# Substitutions in a nanobody modelled against Thoeris protein ThsB

The target was the Thoeris protein ThsB TIR-like domain-containing protein from Phocaeicola, possibly a single domain of it.

Target sequence: MAKKKVYVCFDYDRDKHYKYLMEAWNANPNFEFLFNDKSPREIQSYNISVIKSCLTKKIKEANYTVVLAGKDANKLHKDAEKIGYKNWQNFEVAQSVENGNKLIVVNLPDSTDAPDECYGHGAIWAGKYSQENIIKGLDEAAKK

Starting nanobody, numbered sequentially: EVQLVESGGGLVQAGGSLRLSCVASGITLGNNMLAWYRQPPGNERDWVATIYRTLTLYADSVKGRFTVSRDNAKNTLYLQMNSLEPEDTATYYCWDGLHWIWGQGTLVTVSS

Computed backbone of the complex, before any changes:
Amino acid sequence: MAKKKVYVCFDYDRDKHYKYLMEAWNANPNFEFLFNDKSPREIQSYNISVIKSCLTKKIKEANYTVVLAGKDANKLHKDAEKIGYKNWQNFEVAQSVENGNKLIVVNLPDSTDAPDECYGHGAIWAGKYSQENIIKGLDEAAKK
Amino acid sequence: EVQLVESGGGLVQAGGSLRLSCVASGITLGNNMLAWYRQPPGNERDWVATIYRTLTLYADSVKGRFTVSRDNAKNTLYLQMNSLEPEDTATYYCWDGLHWIWGQGTLVTVSS
Repeated sequence: MAKKKVYVCFDYDRDKHYKYLMEAWNANPNFEFLFNDKSPREIQSYNISVIKSCLTKKIKEANYTVVLAGKDANKLHKDAEKIGYKNWQNFEVAQSVENGNKLIVVNLPDSTDAPDECYGHGAIWAGKYSQENIIKGLDEAAKK
Repeated sequence: EVQLVESGGGLVQAGGSLRLSCVASGITLGNNMLAWYRQPPGNERDWVATIYRTLTLYADSVKGRFTVSRDNAKNTLYLQMNSLEPEDTATYYCWDGLHWIWGQGTLVTVSS
């Protein structure tokens, strides 16, 4: 049985460790979590268009996007004008919306903020970061 | 009634070691997602280390120097801090991710 594909969107510089926790949660029979293999810095290109293309390719592989909303959700990136959004996480959410991915938003510790691009698109606000809340939010999204 | 209490903080010279303890009461830590955070003076609270079951994760700034561990018989989370540097000066907080509870914090000051 093919699992539903879920892109996981987080701030690589601050929140990357939550990716490893999600991988360790293991054994979700209904969902396959997709993570970007490289951060913008690890792509080894400073061409914004190349970075956008790499990020967008992974997002297009999924039908769902789980947004890990941390303290830096709306922190202005030095290249925000070239990115066209406050930061890369906001870019990823916007691309997810454009691709028609259903959004599930969870808050990380110490944060009640979320990327601005999450609002106004029917996102499921699943509460605090936990395996239970993420799966519950994905199940709710799958019924739409 | 439910609380996490940190201890073991204090003043230490650079290069020294400290072990922090976080004792839970009213709940069982078990295999919960447990973490240490720290708040340097005048700064935001930053993630330090996490333990979940057998998985341990560390911030790049502490990797190789700090070790997180848990003793379920004592219902206690530990942070062993070695080779301390002045930039490790902070109030250290423990956190239980299942119950979403913070401790009150313990101050660590590393002098040069």

All structures and binding outcomes here are computational predictions, and none has been measured.

## Trial 1: M33E/Y52F

The nanobody's M33, in CDR1, lay against target L21 and Y129, while Y52, in CDR2, touched target L21 and W25. M33E/Y52F ranked far higher than the starting design and became the reference.

E33 kept the methionine's contacts and added a hydrogen bond to Y129. F52 extended its packing to A24, and its neighbour R53 gained hydrogen bonds to target N26 and the A24 backbone. A carboxylate can accept a bond from a tyrosine hydroxyl, and phenylalanine suits a nonpolar patch, so either substitution could have helped.

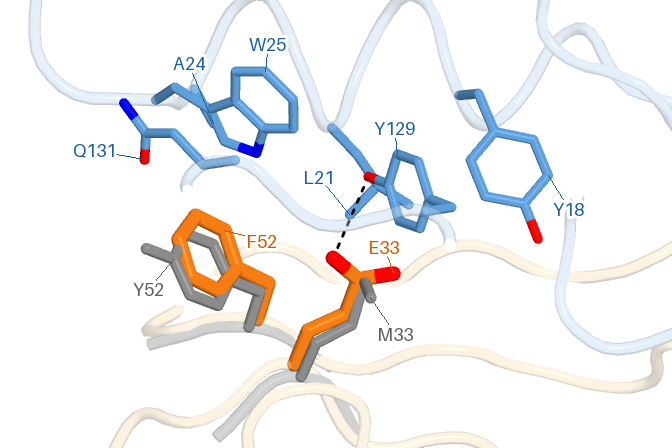
M33E and Y52F near target L21, A24, W25 and Y129, with old side chains gray, new ones orange and target residues blue. In every panel, a dashed line is a polar contact in that particular model; the text follows the consensus of the predictions, so the two can differ.

## Trial 2: L57I

L57, in CDR2, rested on the target's helical residues H17, Y20 and L21. The calculation disfavored L57I, and leucine stayed.

Isoleucine touched the same residues, so the contacts do not explain the drop. Branching closer to the backbone may have fitted the helix less snugly.

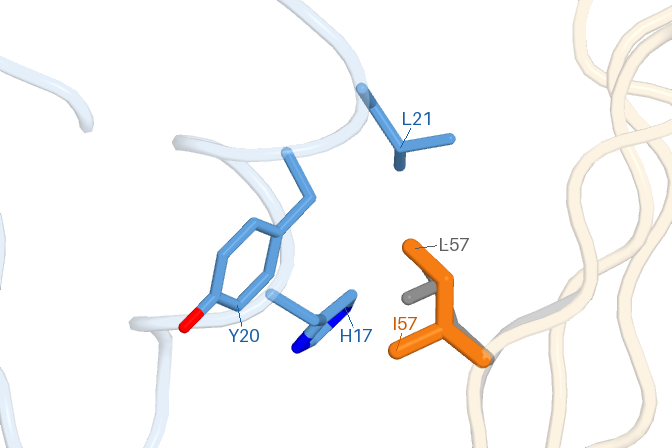
L57I beside target H17, Y20 and L21.

## Trial 3: R53N

The nanobody's R53 was hydrogen bonded to target N26 and the backbone of A24. R53N scored below the reference and was set aside.

N53 made no lasting contact with the target, and a new salt bridge between framework E44 and target R14 did not compensate. Asparagine can donate hydrogen bonds, but was probably too short to reach arginine's partners.

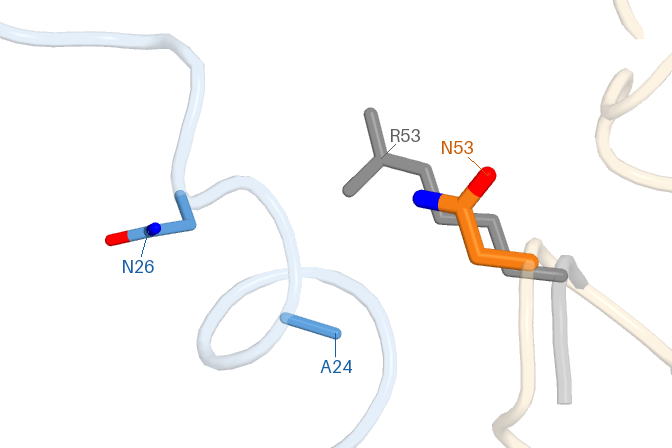
R53N with target A24 and N26.

## Trial 4: R53G/L55T

Both substitutions lay in CDR2, where R53 bonded to target A24 and N26, and L55 leaned on target L21. R53G/L55T came out far behind in the prediction and was dropped.

The variant could not be placed reliably on the target. Glycine removed a hydrogen-bonding side chain and threonine shrank a hydrophobic one, and either loss may have mattered.

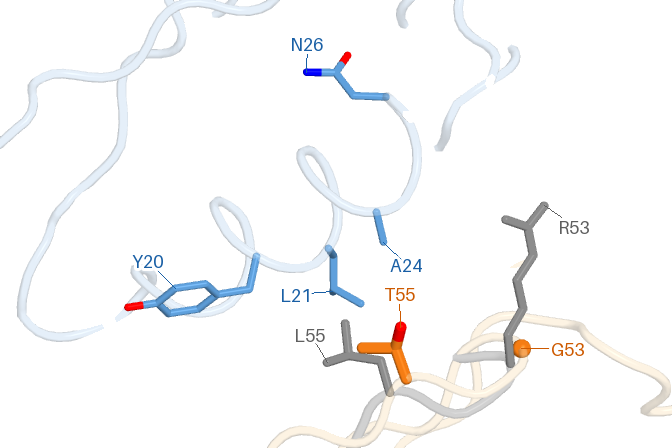
R53G and L55T near target Y20, L21, A24 and N26.

## Trial 5: R53E

R53E reversed the charge of the nanobody residue that bonded to target A24 and N26. It was predicted to be deleterious, so arginine remained.

E53 did not engage the target consistently. Glutamate is shorter and cannot donate a hydrogen bond to a backbone carbonyl. Together with R53N, this suggested that the position needed a donor with long reach.

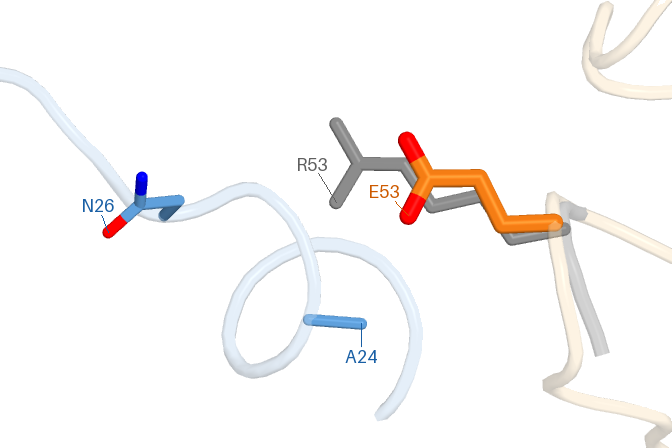
R53E alongside target A24 and N26.

## Trial 6: T50H/L55F/L57G

The CDR2 residues T50, L55 and L57 all met target L21, and L57 also touched H17 and Y20. T50H/L55F/L57G ranked far lower, leaving the reference unchanged.

No dependable binding geometry emerged. The new rings may have crowded L21, or glycine may have left the helix uncovered, but the effects could not be separated.

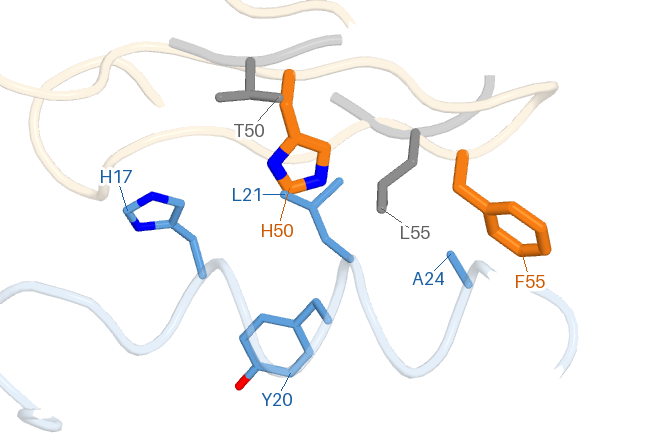
T50H and L55F near target H17, Y20, L21 and A24.

## Trial 7: E33L

The nanobody's E33 touched target L21 and Y129 and was hydrogen bonded to the latter. The calculation strongly disfavored E33L, and glutamate was retained.

The predicted placement became uncertain. Leucine cannot make the bond to Y129, but methionine had lacked it too and still gave a defined interface. Shape may also have mattered, since leucine branches earlier than glutamate, while methionine is unbranched.

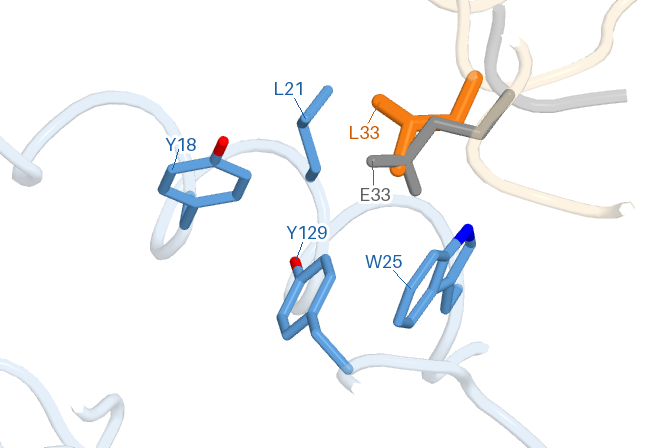
E33L among target Y18, L21, W25 and Y129.

## Trial 8: L55I/L57F

The nanobody's L55 and L57 both covered target L21, with L57 extending to H17 and Y20. L55I/L57F scored far below the reference and was discarded.

The prediction did not settle on a trustworthy complex. Both replacements were hydrophobic, so the helix seemed to demand particular shapes as well as nonpolar surface.

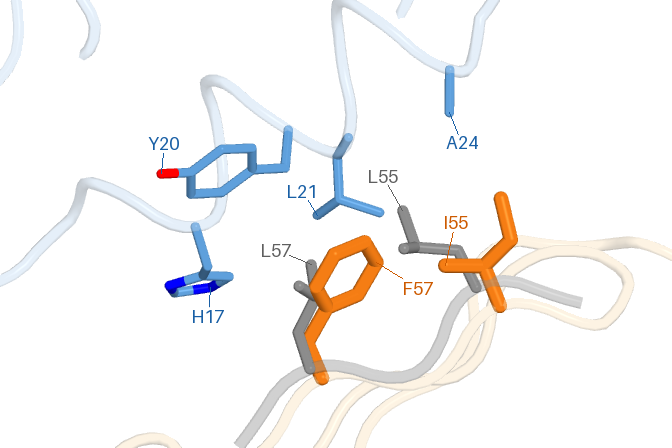
L55I and L57F facing target H17, Y20, L21 and A24.

## Trial 9: E33P/L55D

The nanobody's E33 bridged target L21 and Y129, and L55 sat against L21. E33P/L55D was predicted to be strongly deleterious and was not kept.

Its position on the target was unresolved. Proline removed the carboxylate and could have strained CDR1, while aspartate brought a charge to a hydrophobic contact. Either was a plausible cause.

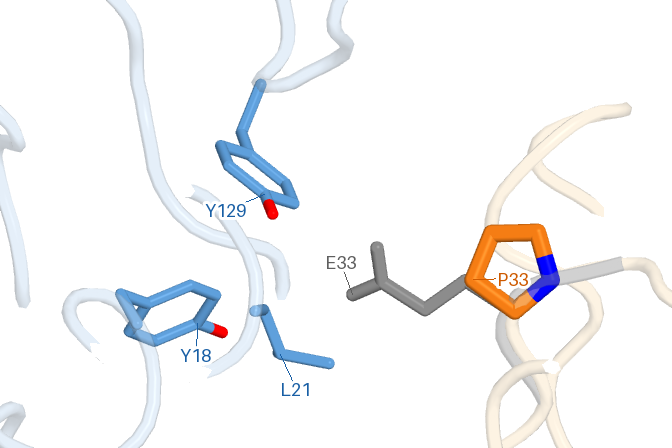
E33P near target Y18, L21 and Y129, with the variant laid onto the earlier design's pose.

## Trial 10: G97Q/L98V/H99N

G97, L98 and H99, in CDR3, had no persistent contact with the target. G97Q/L98V/H99N came out ahead in the prediction and became the reference.

Q97 lay against target Y129 and hydrogen bonded to its backbone, although E33 lost its own contacts with that tyrosine. V98 and N99 stayed off the interface. Glutamine's new contact offered the simplest explanation, but its neighbours may have helped by shaping the loop.

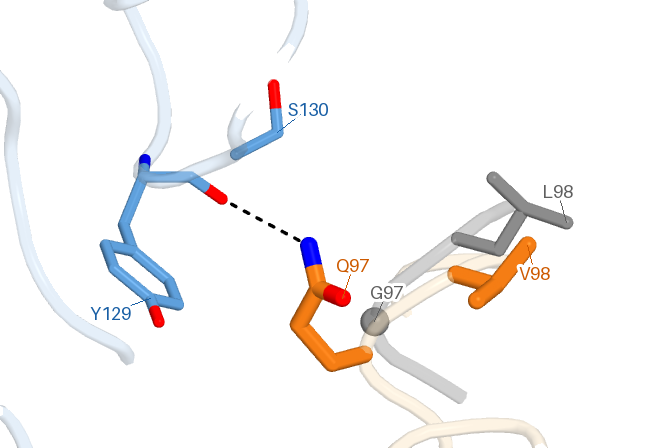
G97Q and L98V near target Y129 and S130.

## Trial 11: F52Y/R53G

In the new reference, the nanobody's F52 covered target L21, A24 and W25, and R53 bonded to the A24 backbone. F52Y/R53G ranked lower and was not adopted.

Y52 kept the same partners, but G53 had none, and framework E44 lost its salt bridge to target K71. Removing arginine was a likely cause, given the earlier single substitutions at 53, though tyrosine's hydroxyl may have added a cost.

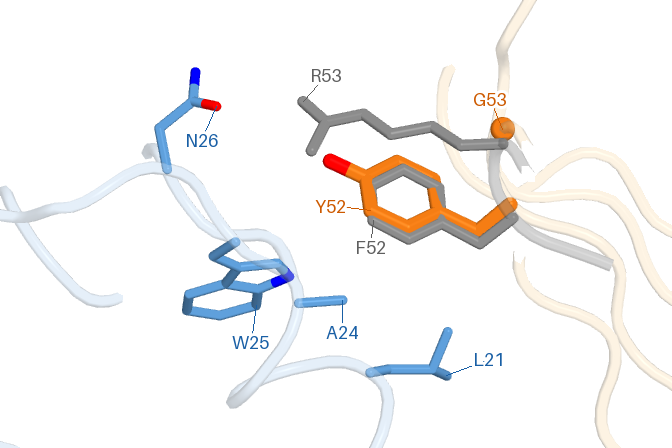
F52Y and R53G beside target L21, A24, W25 and N26.

## Trial 12: L34N

L34, in CDR1, did not regularly touch the target. L34N was predicted to be beneficial, and this variant became the reference.

N34 also stayed clear of the target, but the adjacent E33 recovered its packing and hydrogen bond with target Y129. The effect therefore appeared indirect, perhaps a repositioning of CDR1. Position 34 usually points into a nanobody's core, so a polar residue there could carry a folding cost.

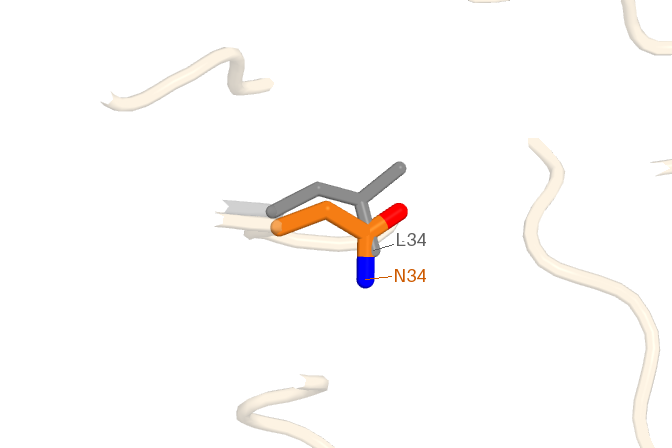
L34N, with no target residue close enough to be drawn.

## Trial 13: N32Y

N32, also in CDR1, had no stable partner on the target. N32Y was predicted to be about neutral, and the reference stood.

Y32 found no partner either. The larger ring probably had room but nothing within reach to bind.

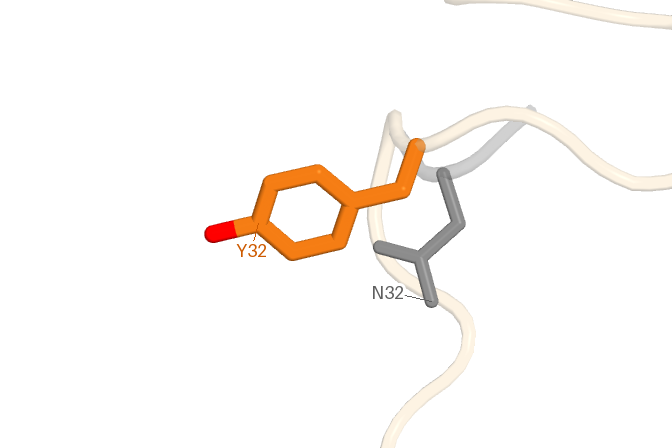
N32Y, with no target residue near enough to show.

## Trial 14: L55I/L57M

The nanobody's L55 still touched target L21, and L57 spanned H17, Y20 and L21. L55I/L57M came out far behind in the prediction, so both leucines stayed.

I55 left L21 and only grazed A24, while M57 kept H17 and L21 but lost Y20. The thinner coverage of the helix probably explained the decline, and again pointed to side-chain shape.

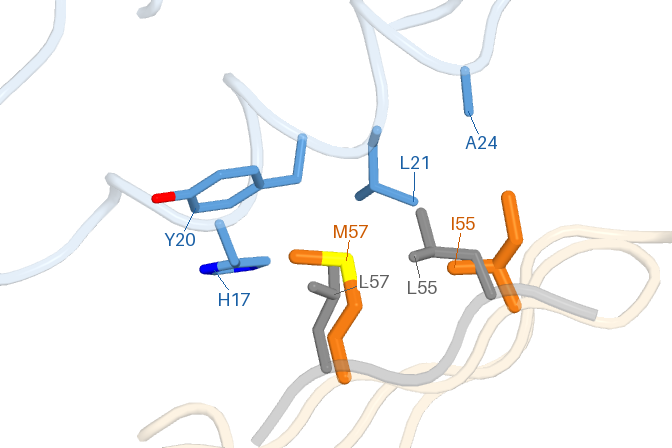
L55I and L57M along target H17, Y20, L21 and A24.

## Trial 15: L55V/L57F/Q97N

Here the same CDR2 leucines on the target helix changed together with Q97, which touched target Y129 and bonded to its backbone. L55V/L57F/Q97N was strongly disfavored by the calculation and was set aside.

V55 fell out of contact, F57 lost H17, and R53 lost its bond to A24. New framework links, from Y37 to target Y18 and from E44 to target R14, did not make up the difference. N97 preserved glutamine's contacts, which suggested that the trouble lay mainly in CDR2.

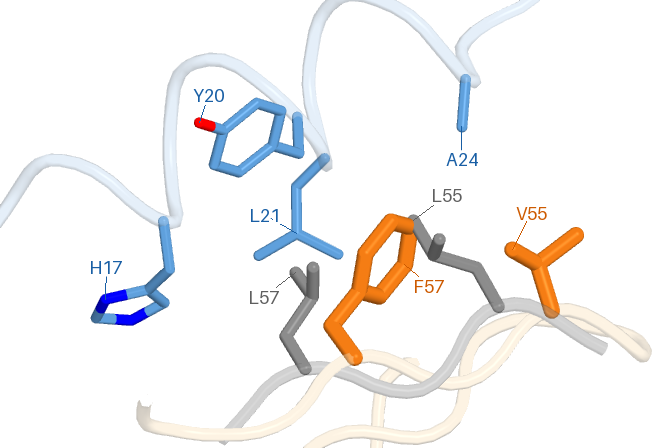
L55V and L57F next to target H17, Y20, L21 and A24.

## Trial 16: R53L/W100L

The nanobody's R53 bonded to target A24 and N26, while W100, in CDR3, spread across the target loop residues L108, P109, K128 and Y129. R53L/W100L ranked far lower and was dropped.

L53 merely brushed A24, and L100 reached only K128. Q97's backbone bond shifted from target Y129 to Q131, and the nanobody's L55 and W95 picked up target Y20 and Y129, respectively. This rearrangement apparently could not replace arginine's hydrogen bonds and tryptophan's broad surface.

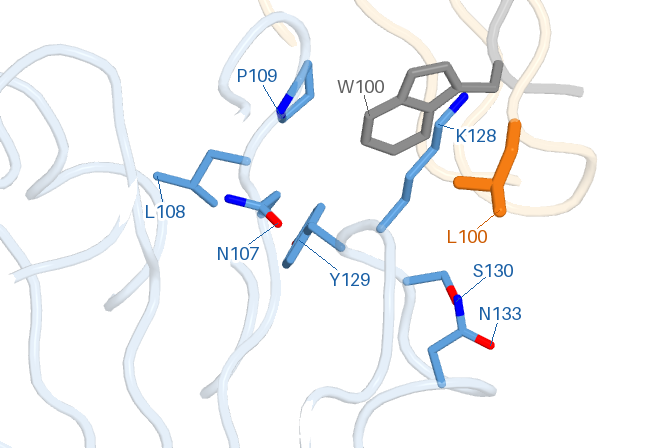
W100L near target L108, P109, K128 and Y129.

## Trial 17: W100D

W100D altered only the CDR3 tryptophan that lay across target L108, P109, K128 and Y129. It scored far below the reference, and tryptophan was kept.

D100 touched K128 and formed a salt bridge with it, but lost the other partners. Framework E44 also lost its salt bridge to target K71. An exposed charge pair was probably a poor exchange for a large ring covering both loops.

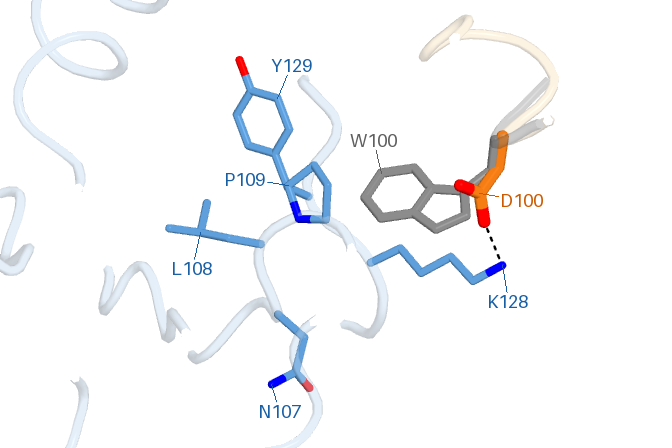
W100D with target L108, P109, K128 and Y129.

## The resulting design

The best design came from trial 12 and carried M33E/L34N/Y52F/G97Q/L98V/H99N. It ranked far above the starting nanobody, and its interface was predicted with confidence.

Final sequence: EVQLVESGGGLVQAGGSLRLSCVASGITLGNNENAWYRQPPGNERDWVATIFRTLTLYADSVKGRFTVSRDNAKNTLYLQMNSLEPEDTATYYCWDQVNWIWGQGTLVTVSS

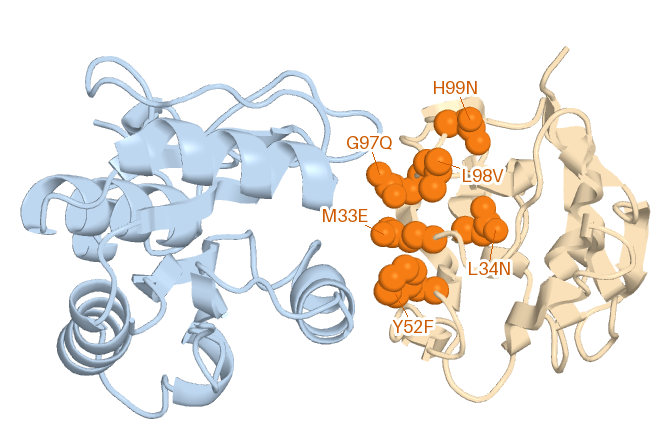
The final complex, with the target pale blue, the nanobody pale orange and side chains that differ from the start as orange spheres.

## What the predictions favor against this target

The predictions favor close hydrophobic packing around target L21, supplied by the nanobody's T50, F52, L55 and L57. Leucine was preferred at 57, and every variant that changed L55 fell far behind, although it was never changed alone. Beside this patch, position 53 favors arginine, a long donor that reaches target A24 and N26.

At the target loops, the calculation favors a large aromatic at nanobody position 100, with W95 and W102 also covering target P109. Target Y129 is best served by polar side chains that both pack and hydrogen bond: glutamate at 33, apparently supported by N34, and an amide at 97. The framework completes the modelled interface, with Y37 on target P109, W47 on H17, and salt bridges from E44 to K71, R45 to D110 and D46 to R14. Those framework positions were never varied.

The predictions argue against reshaping the CDR2 leucines even with other hydrophobic residues, shortening or reversing the charge of R53, placing leucine at 33, or trading W100's broad contact for a salt bridge.